Side-chain swaps in a nanobody against a NIPSNAP family protein

The target was a NIPSNAP family containing protein from Plantibacter.

Target sequence: MITIHLRYRIDPEQLDTFTEYGRRWIRLVNRLGGDHHGYFLPAEGDNDEAFALFTFPSLAAYEQYRIAAETDPECIEAYELVRGTGCILRFERRFQRPLFGDERDEESQA

Starting nanobody, numbered sequentially along the chain: QVQLVETGGGLVQPGGSLRLSCTASGFTFSTYINTWYRQAPGKQRELVAVIGRPSSLTNYTDSVRGRFTISRDNTKNMVYLQMNSLKPEDTAVYYCNVLFNPSWGQGTQVTVSS

The predicted pose of the binder on its target:
């Protein structure tokens, strides 16, 4: 298994838009073969930073998800929420092996 | 400078067909994901069809699946939308674009009326 960690720098005046973007991507990642662990929005401290975490069975599965998302109408509509708005200023993507501390760790060994 | 030009709209009876064309200056369609959108009066612009970098990768919104076909001619640098079995609810201004381009053309009006 591989976990994707996204760190977003966002416009705090557009947090409602970002929240809807996140709500859609939780569902879309799950529909396209992932396991989404949620979006983590600003609360205290920096008001312009958010995170998302999701897991795929392999890097190959993640690649197939990326390809499928490029022509998926719901994924395109989710991208359209933020296109040209400045809502997402930048993001960083990291790839890590998950350690959940439960029975899900048996799948990470396959 | 990118400009998108949509043509081929018109007035058609229910059950009829139209073929929309999209041309662009400033880029080559085959290097982008190409899209068709439509906007009816008082409604938000909605995605209709998409074609990927390989022309074989196509997808459609449910309301047009099986009736509309997106295609691309790489030698002419043109994208098309073949619309068959047209219904009154397909009445809208149709826009072509490439994914992530914030600029829009003027669109082409399609009116389906008896």
């Amino acid at each position: 298994m591989i976990t994707i960690h996204l760190r977003y720098r966002i416009d705090p005046e557009q947090l409602d838009t970002f929240t809807e973007y996140g709500r859609r991507w939780i569902r879309l990642v799950n529909r396209l073969g992932g396991d989404h662990h949620g979006y983590f929005l600003p609360a205290e401290g920096d008001n312009d930073e958010a995170f998302a975490l999701f897991t795929f069975p392999s890097l190959a599965a993640y690649e197939q998800y990326r390809i499928a998302a490029e022509t998926d109408p719901e994924c395109i509509e989710a991208y359209e929420l933020v296109r040209g708005t400045g809502c997402i200023l930048r993001f960083e993507r990291r790839f890590q092996r998950p350690l959940f501390g439960d029975e899900r760790d048996e799948e990470s060994q396959a | 400078q990118v400009q998108l030009v949509e043509t081929g709209g018109g007035l058609v009876q229910p059950g009829g067909s139209l073929r929309l064309s999209c041309t662009a200056s400033g880029f080559t369609f085959s290097t982008y994901i190409n899209t068709w959108y439509r906007q009816a009066p008082g409604k938000q612009r909605e995605l209709v069809a998409v074609i990927g970098r390989p022309s074989s990768l196509t997808n459609y919104t449910d309301s047009v699946r099986g009736r509309f076909t997106i295609s691309r001619d790489n030698t002419k640098n043109m994208v098309y939308l073949q619309m068959n079995s047209l219904k009154p609810e397909d009445t809208a201004v149709y826009y072509c674009n490439v994914l992530f381009n914030p600029s829009w053309g003027q669109g082409t009006q399609v009116t389906v009326s008896s």

Every structure and binding outcome here came from a model, and none was measured.

Here's what G52->H/V98->W/L99->I did to the binder: it lowered predicted affinity. In CDR3, L99 had rested against the target's I76, while V98 and the CDR2 residue G52 only grazed the target's R83 and T71, respectively. The variant could not be placed reliably, and no single swap could be blamed. The starting design remained the parent sequence.

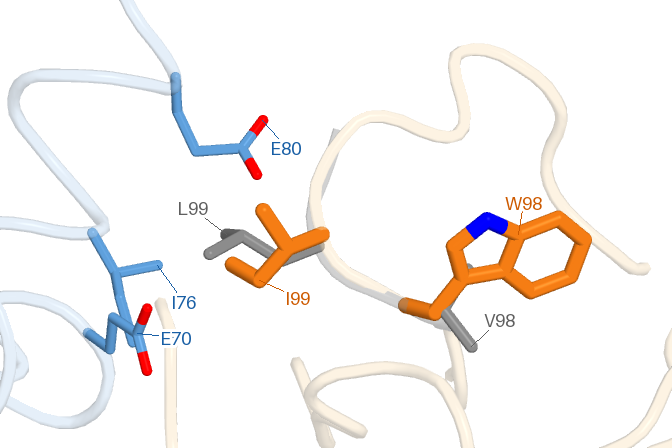
L99->I and V98->W are laid onto the earlier pose near target E70, I76 and E80, with old side chains gray, new ones orange and target residues blue. Dashes in these pictures mark polar contacts in a single prediction; a bond that most other predictions lack is treated as absent in the text.

The CDR3 swap N97->L was worth a look, because it impaired modelled binding. The asparagine had only brushed the target's R83, yet with leucine there was no dependable pose. So faint a contact did little to explain the loss.

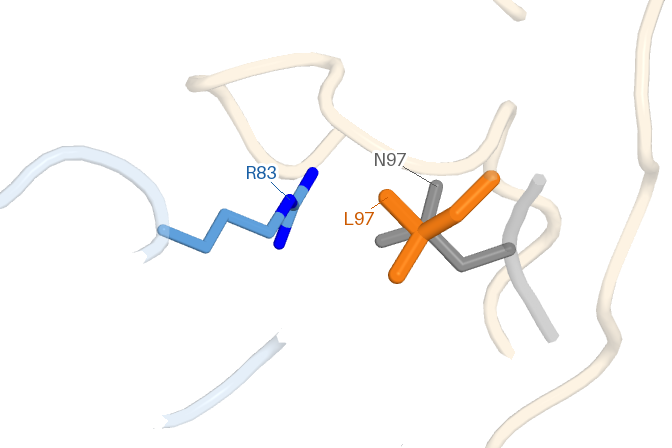
N97->L is shown beside target R83.

If N97->W were made instead, the model suggested, binding would probably be compromised. Again the binding mode was uncertain. Two hydrophobic replacements of different sizes had fared poorly, which hinted that this spot near the target's R83 preferred something small and polar.

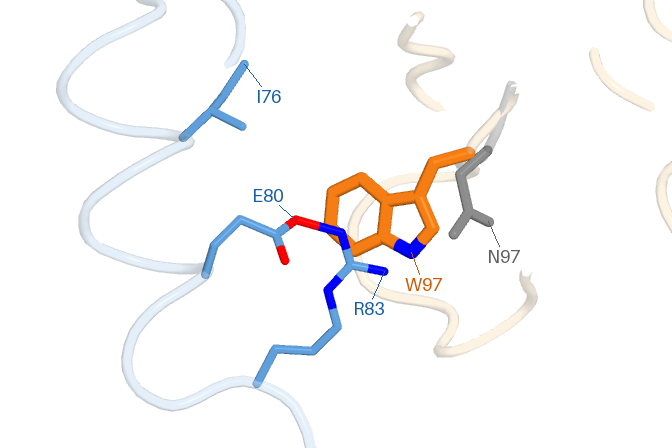
N97->W is laid onto the earlier pose near target I76, E80 and R83.

What happened to predicted binding with R53->L/L99->N/F100->P was that it went down. The variant gave up a salt bridge from CDR2's R53 to the target's E70, along with the hydrophobic side chains that CDR3 had set against the target's I76 and Y79. Proline also restricts the backbone. Any of these could have accounted for the lack of a settled pose.

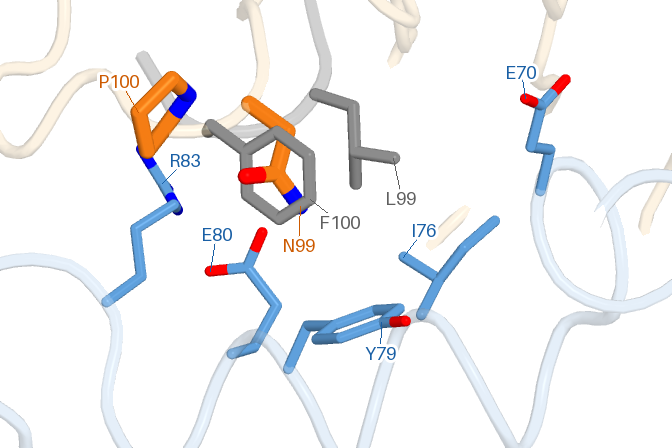
L99->N and F100->P appear with target E70, I76, Y79, E80 and R83.

For N59->T, the model expected binding to fall. This CDR2 asparagine had hydrogen-bonded to the backbone of the target's T71 and leaned on its P73. The variant had no trustworthy pose, perhaps because threonine, though polar, was too short to make that bond.

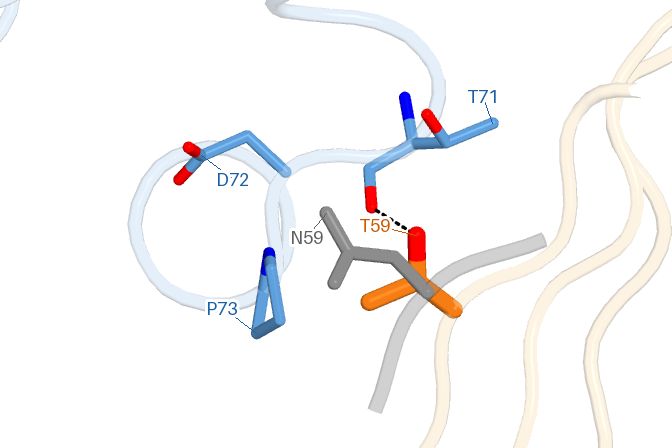
N59->T is drawn with target T71, D72 and P73.

Looking at P54->M, the predicted binding verdict was favorable. The CDR2 proline had made no lasting contact, whereas methionine lay against the target's R66, I67 and E70, and a backbone hydrogen bond linked it to E70. A flexible side chain and a freed backbone NH plausibly suited this helix.

The rest of the binder adjusted too. R53 gained a backbone hydrogen bond to the target's E70, though it also neared the like-charged R66, and N59 settled against the target's T71. The binder's L47 and N59 left the target's P73, and L99 left its I76. This variant became the parent sequence.

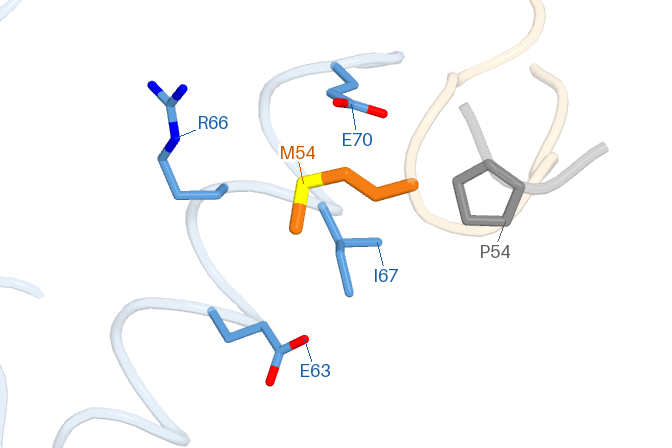
P54->M is shown with the old binder laid onto the new pose, near target E63, R66, I67 and E70.

Here's what I33->V did in CDR1: it kept predicted affinity about the same. Both side chains sat against the target's E70, so isoleucine's extra carbon seemed dispensable. The swap was not kept at this point.

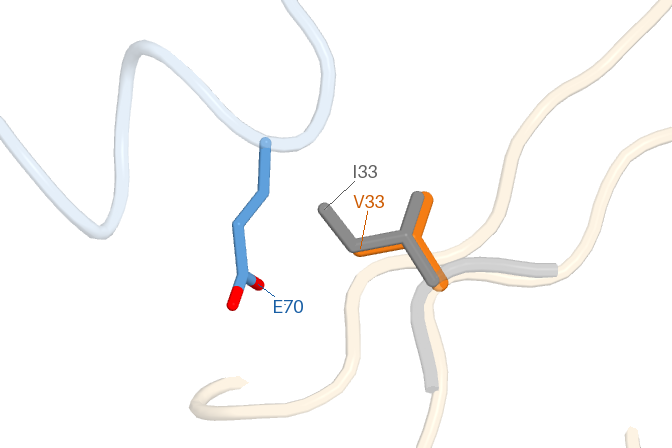
I33->V is shown next to target E70.

R53->I merited a look, because it severely impaired computed binding. The binder's arginine had held the target's E70 through both a salt bridge and a backbone hydrogen bond, and isoleucine left the pose unresolved. The salt bridge was apparently worth far more than any relief from repulsion by the target's R66.

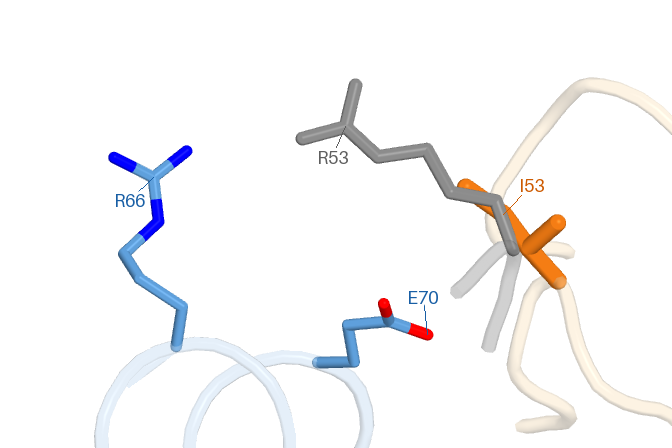
R53->I appears with target R66 and E70.

Had V50->L been made, binding would probably have been badly compromised, according to the model. This CDR2 valine had nestled against the target's T71 and I76. Leucine is also hydrophobic, but longer and differently branched, and the absence of a credible pose suggested a tight fit here.

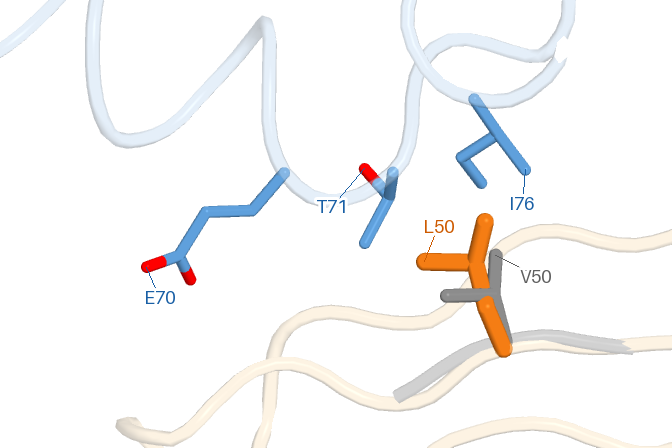
V50->L is laid onto the earlier pose near target E70, T71 and I76.

What happened with L99->Y was that modelled binding went down. In the parent sequence, this CDR3 leucine now lay against the target's Y79. Tyrosine might have offered ring stacking, but no convincing complex emerged, possibly because a broad, rigid ring fitted poorly.

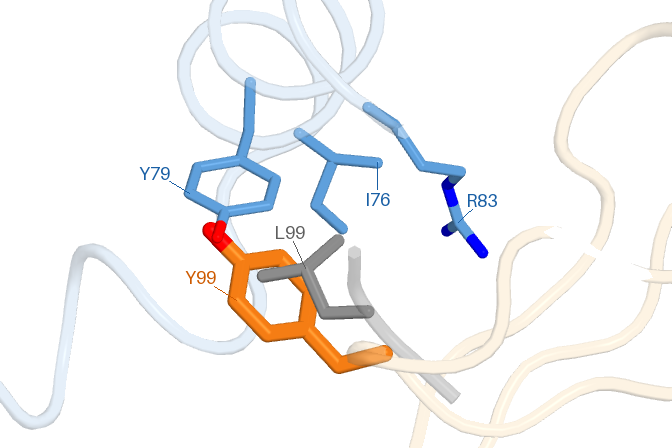
L99->Y is drawn with target I76, Y79 and R83.

For I33->V/L99->R/F100->M, the model expected binding to rise. The binder's V33 stayed against the target's E70. R99 kept the contact with the target's Y79 and added a hydrogen bond to the backbone of E70, as a long chain with a polar tip can. M100 touched the target's V82 as well as Y79, whereas phenylalanine had met only Y79.

Since I33->V alone had been neutral, the gain probably came from the CDR3 pair, though their shares could not be separated. All three swaps entered the parent sequence.

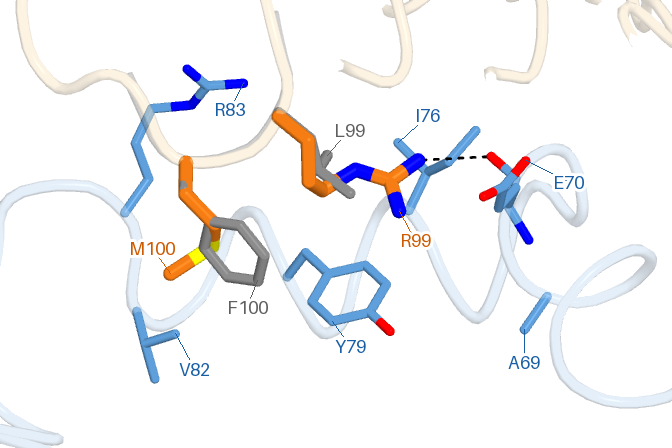
L99->R and F100->M appear with target A69, E70, I76, Y79, V82 and R83.

Looking at L57->N, the model's verdict on binding was favorable. The CDR2 leucine had only skimmed the target's I67 and T71. Asparagine hydrogen-bonded to the backbone of I67 and to E70 and T71, and fitted against T71 too. An amide both donates and accepts hydrogen bonds, which likely suited this polar patch. The swap was carried forward.

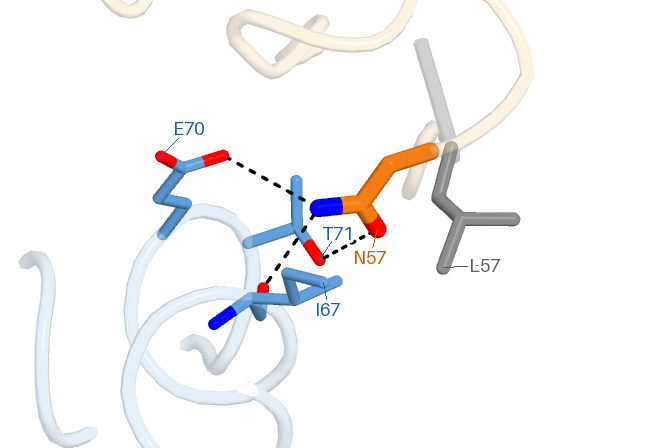
L57->N is shown with target I67, E70 and T71.

Here's what P102->T did to the binder: it lowered predicted affinity. The CDR3 proline had hovered at the edge of the target's R83 and G84. Threonine made firmer contact with G84, and the binder's L47 regained the target's P73. But M100 came away from the target's Y79 and V82, and the framework's W104 from its R83. Proline had perhaps been holding the loop in shape.

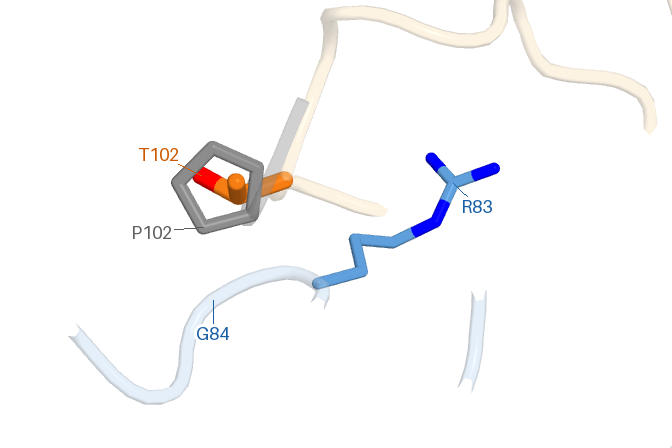
P102->T is drawn beside target R83 and G84.

G52->V/N57->D/V98->T deserved a look, because it sharply impaired predicted binding. The binder's G52 had lain near the target's E70 and T71, and V98 by now had a backbone hydrogen bond to its R83. The variant had no reliable pose. Aspartate at 57 would lose the amide's donor and bring a negative charge toward the target's E70, but crowding at 52 or the change at 98 could also have mattered.

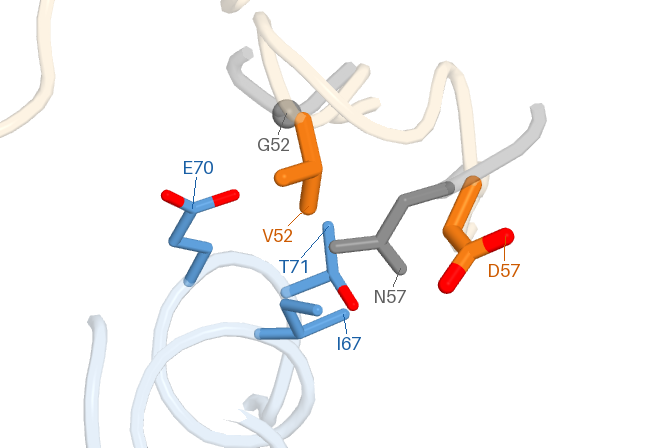
N57->D and G52->V are laid onto the earlier pose near target I67, E70 and T71.

If G52->S were made alone, the prediction ran, binding would probably be severely compromised. Like glycine, serine scarcely met the target. However, the binder's N57 lost its hold on the target's T71 and its bond to the I67 backbone, while R99 drew near the like-charged R66. Even a small side chain seemed to disturb CDR2, whether by taking up space or by limiting its backbone.

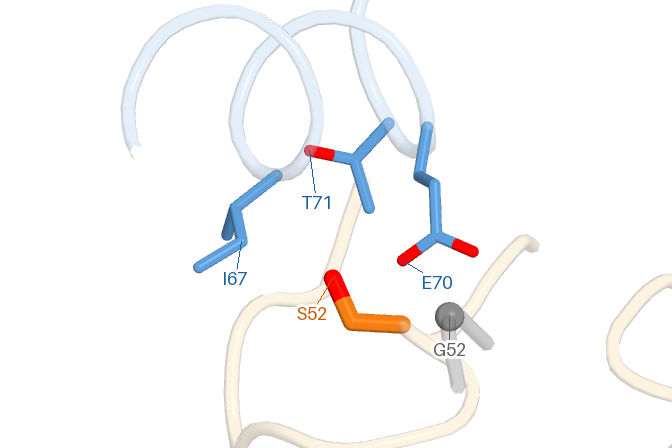
G52->S appears with target I67, E70 and T71.

What happened to computed binding with V33->T/G52->P/N97->Y was that it dropped steeply, with no dependable pose. The variant put a hydroxyl where the binder's V33 had met the target's E70, stiffened CDR2, and set a large ring near the target's R83. Positions 52 and 97 had both been sensitive on their own, but blame could not be assigned here.

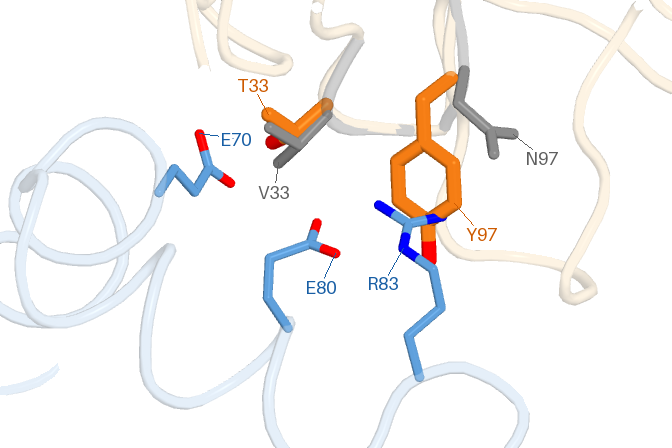
V33->T and N97->Y are laid onto the earlier pose near target E70, E80 and R83.

For N57->H/R99->Y/M100->W, the model expected binding to fall a long way. The binder's H57 merely rested on the target's I67, without asparagine's hydrogen bonds. Y99 still touched the target's Y79 but lacked the bond to the E70 backbone, and W100 kept methionine's partners. The missing polar contacts were a likely cause, although no swap was isolated.

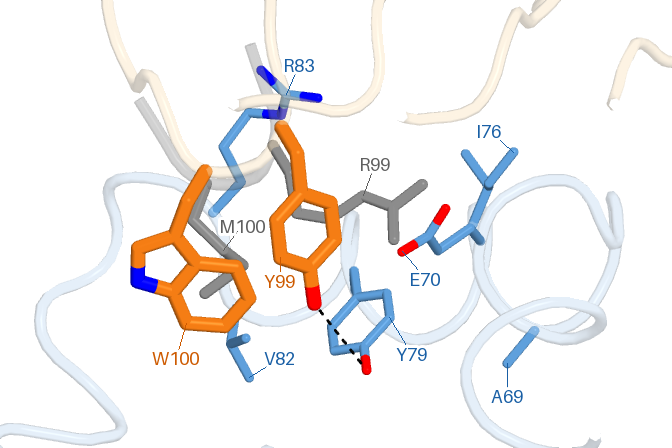
R99->Y and M100->W are shown with target A69, E70, I76, Y79, V82 and R83.

Looking at N59->S, the predicted verdict was unfavorable. Serine stayed against the target's T71 but made no hydrogen bond to its backbone, and the binder's N57 stopped nestling against T71. As with threonine, a short hydroxyl side chain apparently could not stand in for the amide.

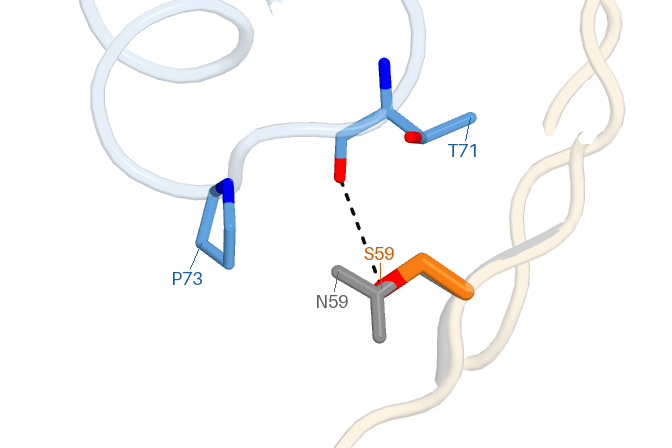
N59->S is drawn with target T71 and P73.

The best design overall carried I33->V/P54->M/L57->N/L99->R/F100->M. It was predicted to bind far better than the start, and the model was moderately confident of its interface.

Final sequence: QVQLVETGGGLVQPGGSLRLSCTASGFTFSTYVNTWYRQAPGKQRELVAVIGRMSSNTNYTDSVRGRFTISRDNTKNMVYLQMNSLKPEDTAVYYCNVRMNPSWGQGTQVTVSS

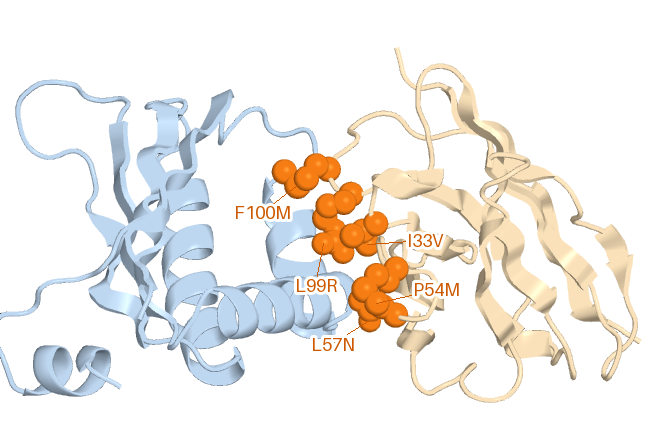
The whole final complex has the target in pale blue, the binder in pale orange and the side chains that differ from the start as orange spheres.

So what did this target want? Around its I67, E70 and T71, the predictions favored polar partners with the right reach: the binder's R53 for the salt bridge, amides at 57 and 59, and R99 extending to the E70 backbone. They favored a compact V50 against the target's T71 and I76, accepted valine or isoleucine at 33, and kept a hydrophobic M100 against the target's Y79 and V82. Methionine was preferred to proline at 54, although it had no steady contact in the final model.

The binder's Y37, bonded to the target's E80, and L47, against its I76, also carried the interface but were never varied. The target's R83 was held by the binder's W104 and by backbone hydrogen bonds involving V98 and N101. The predictions argued against any side chain at binder position 52, extra length at 50, hydrophobic residues at 53 or 97, tyrosine at 99, short hydroxyl residues at 59, and threonine in place of P102.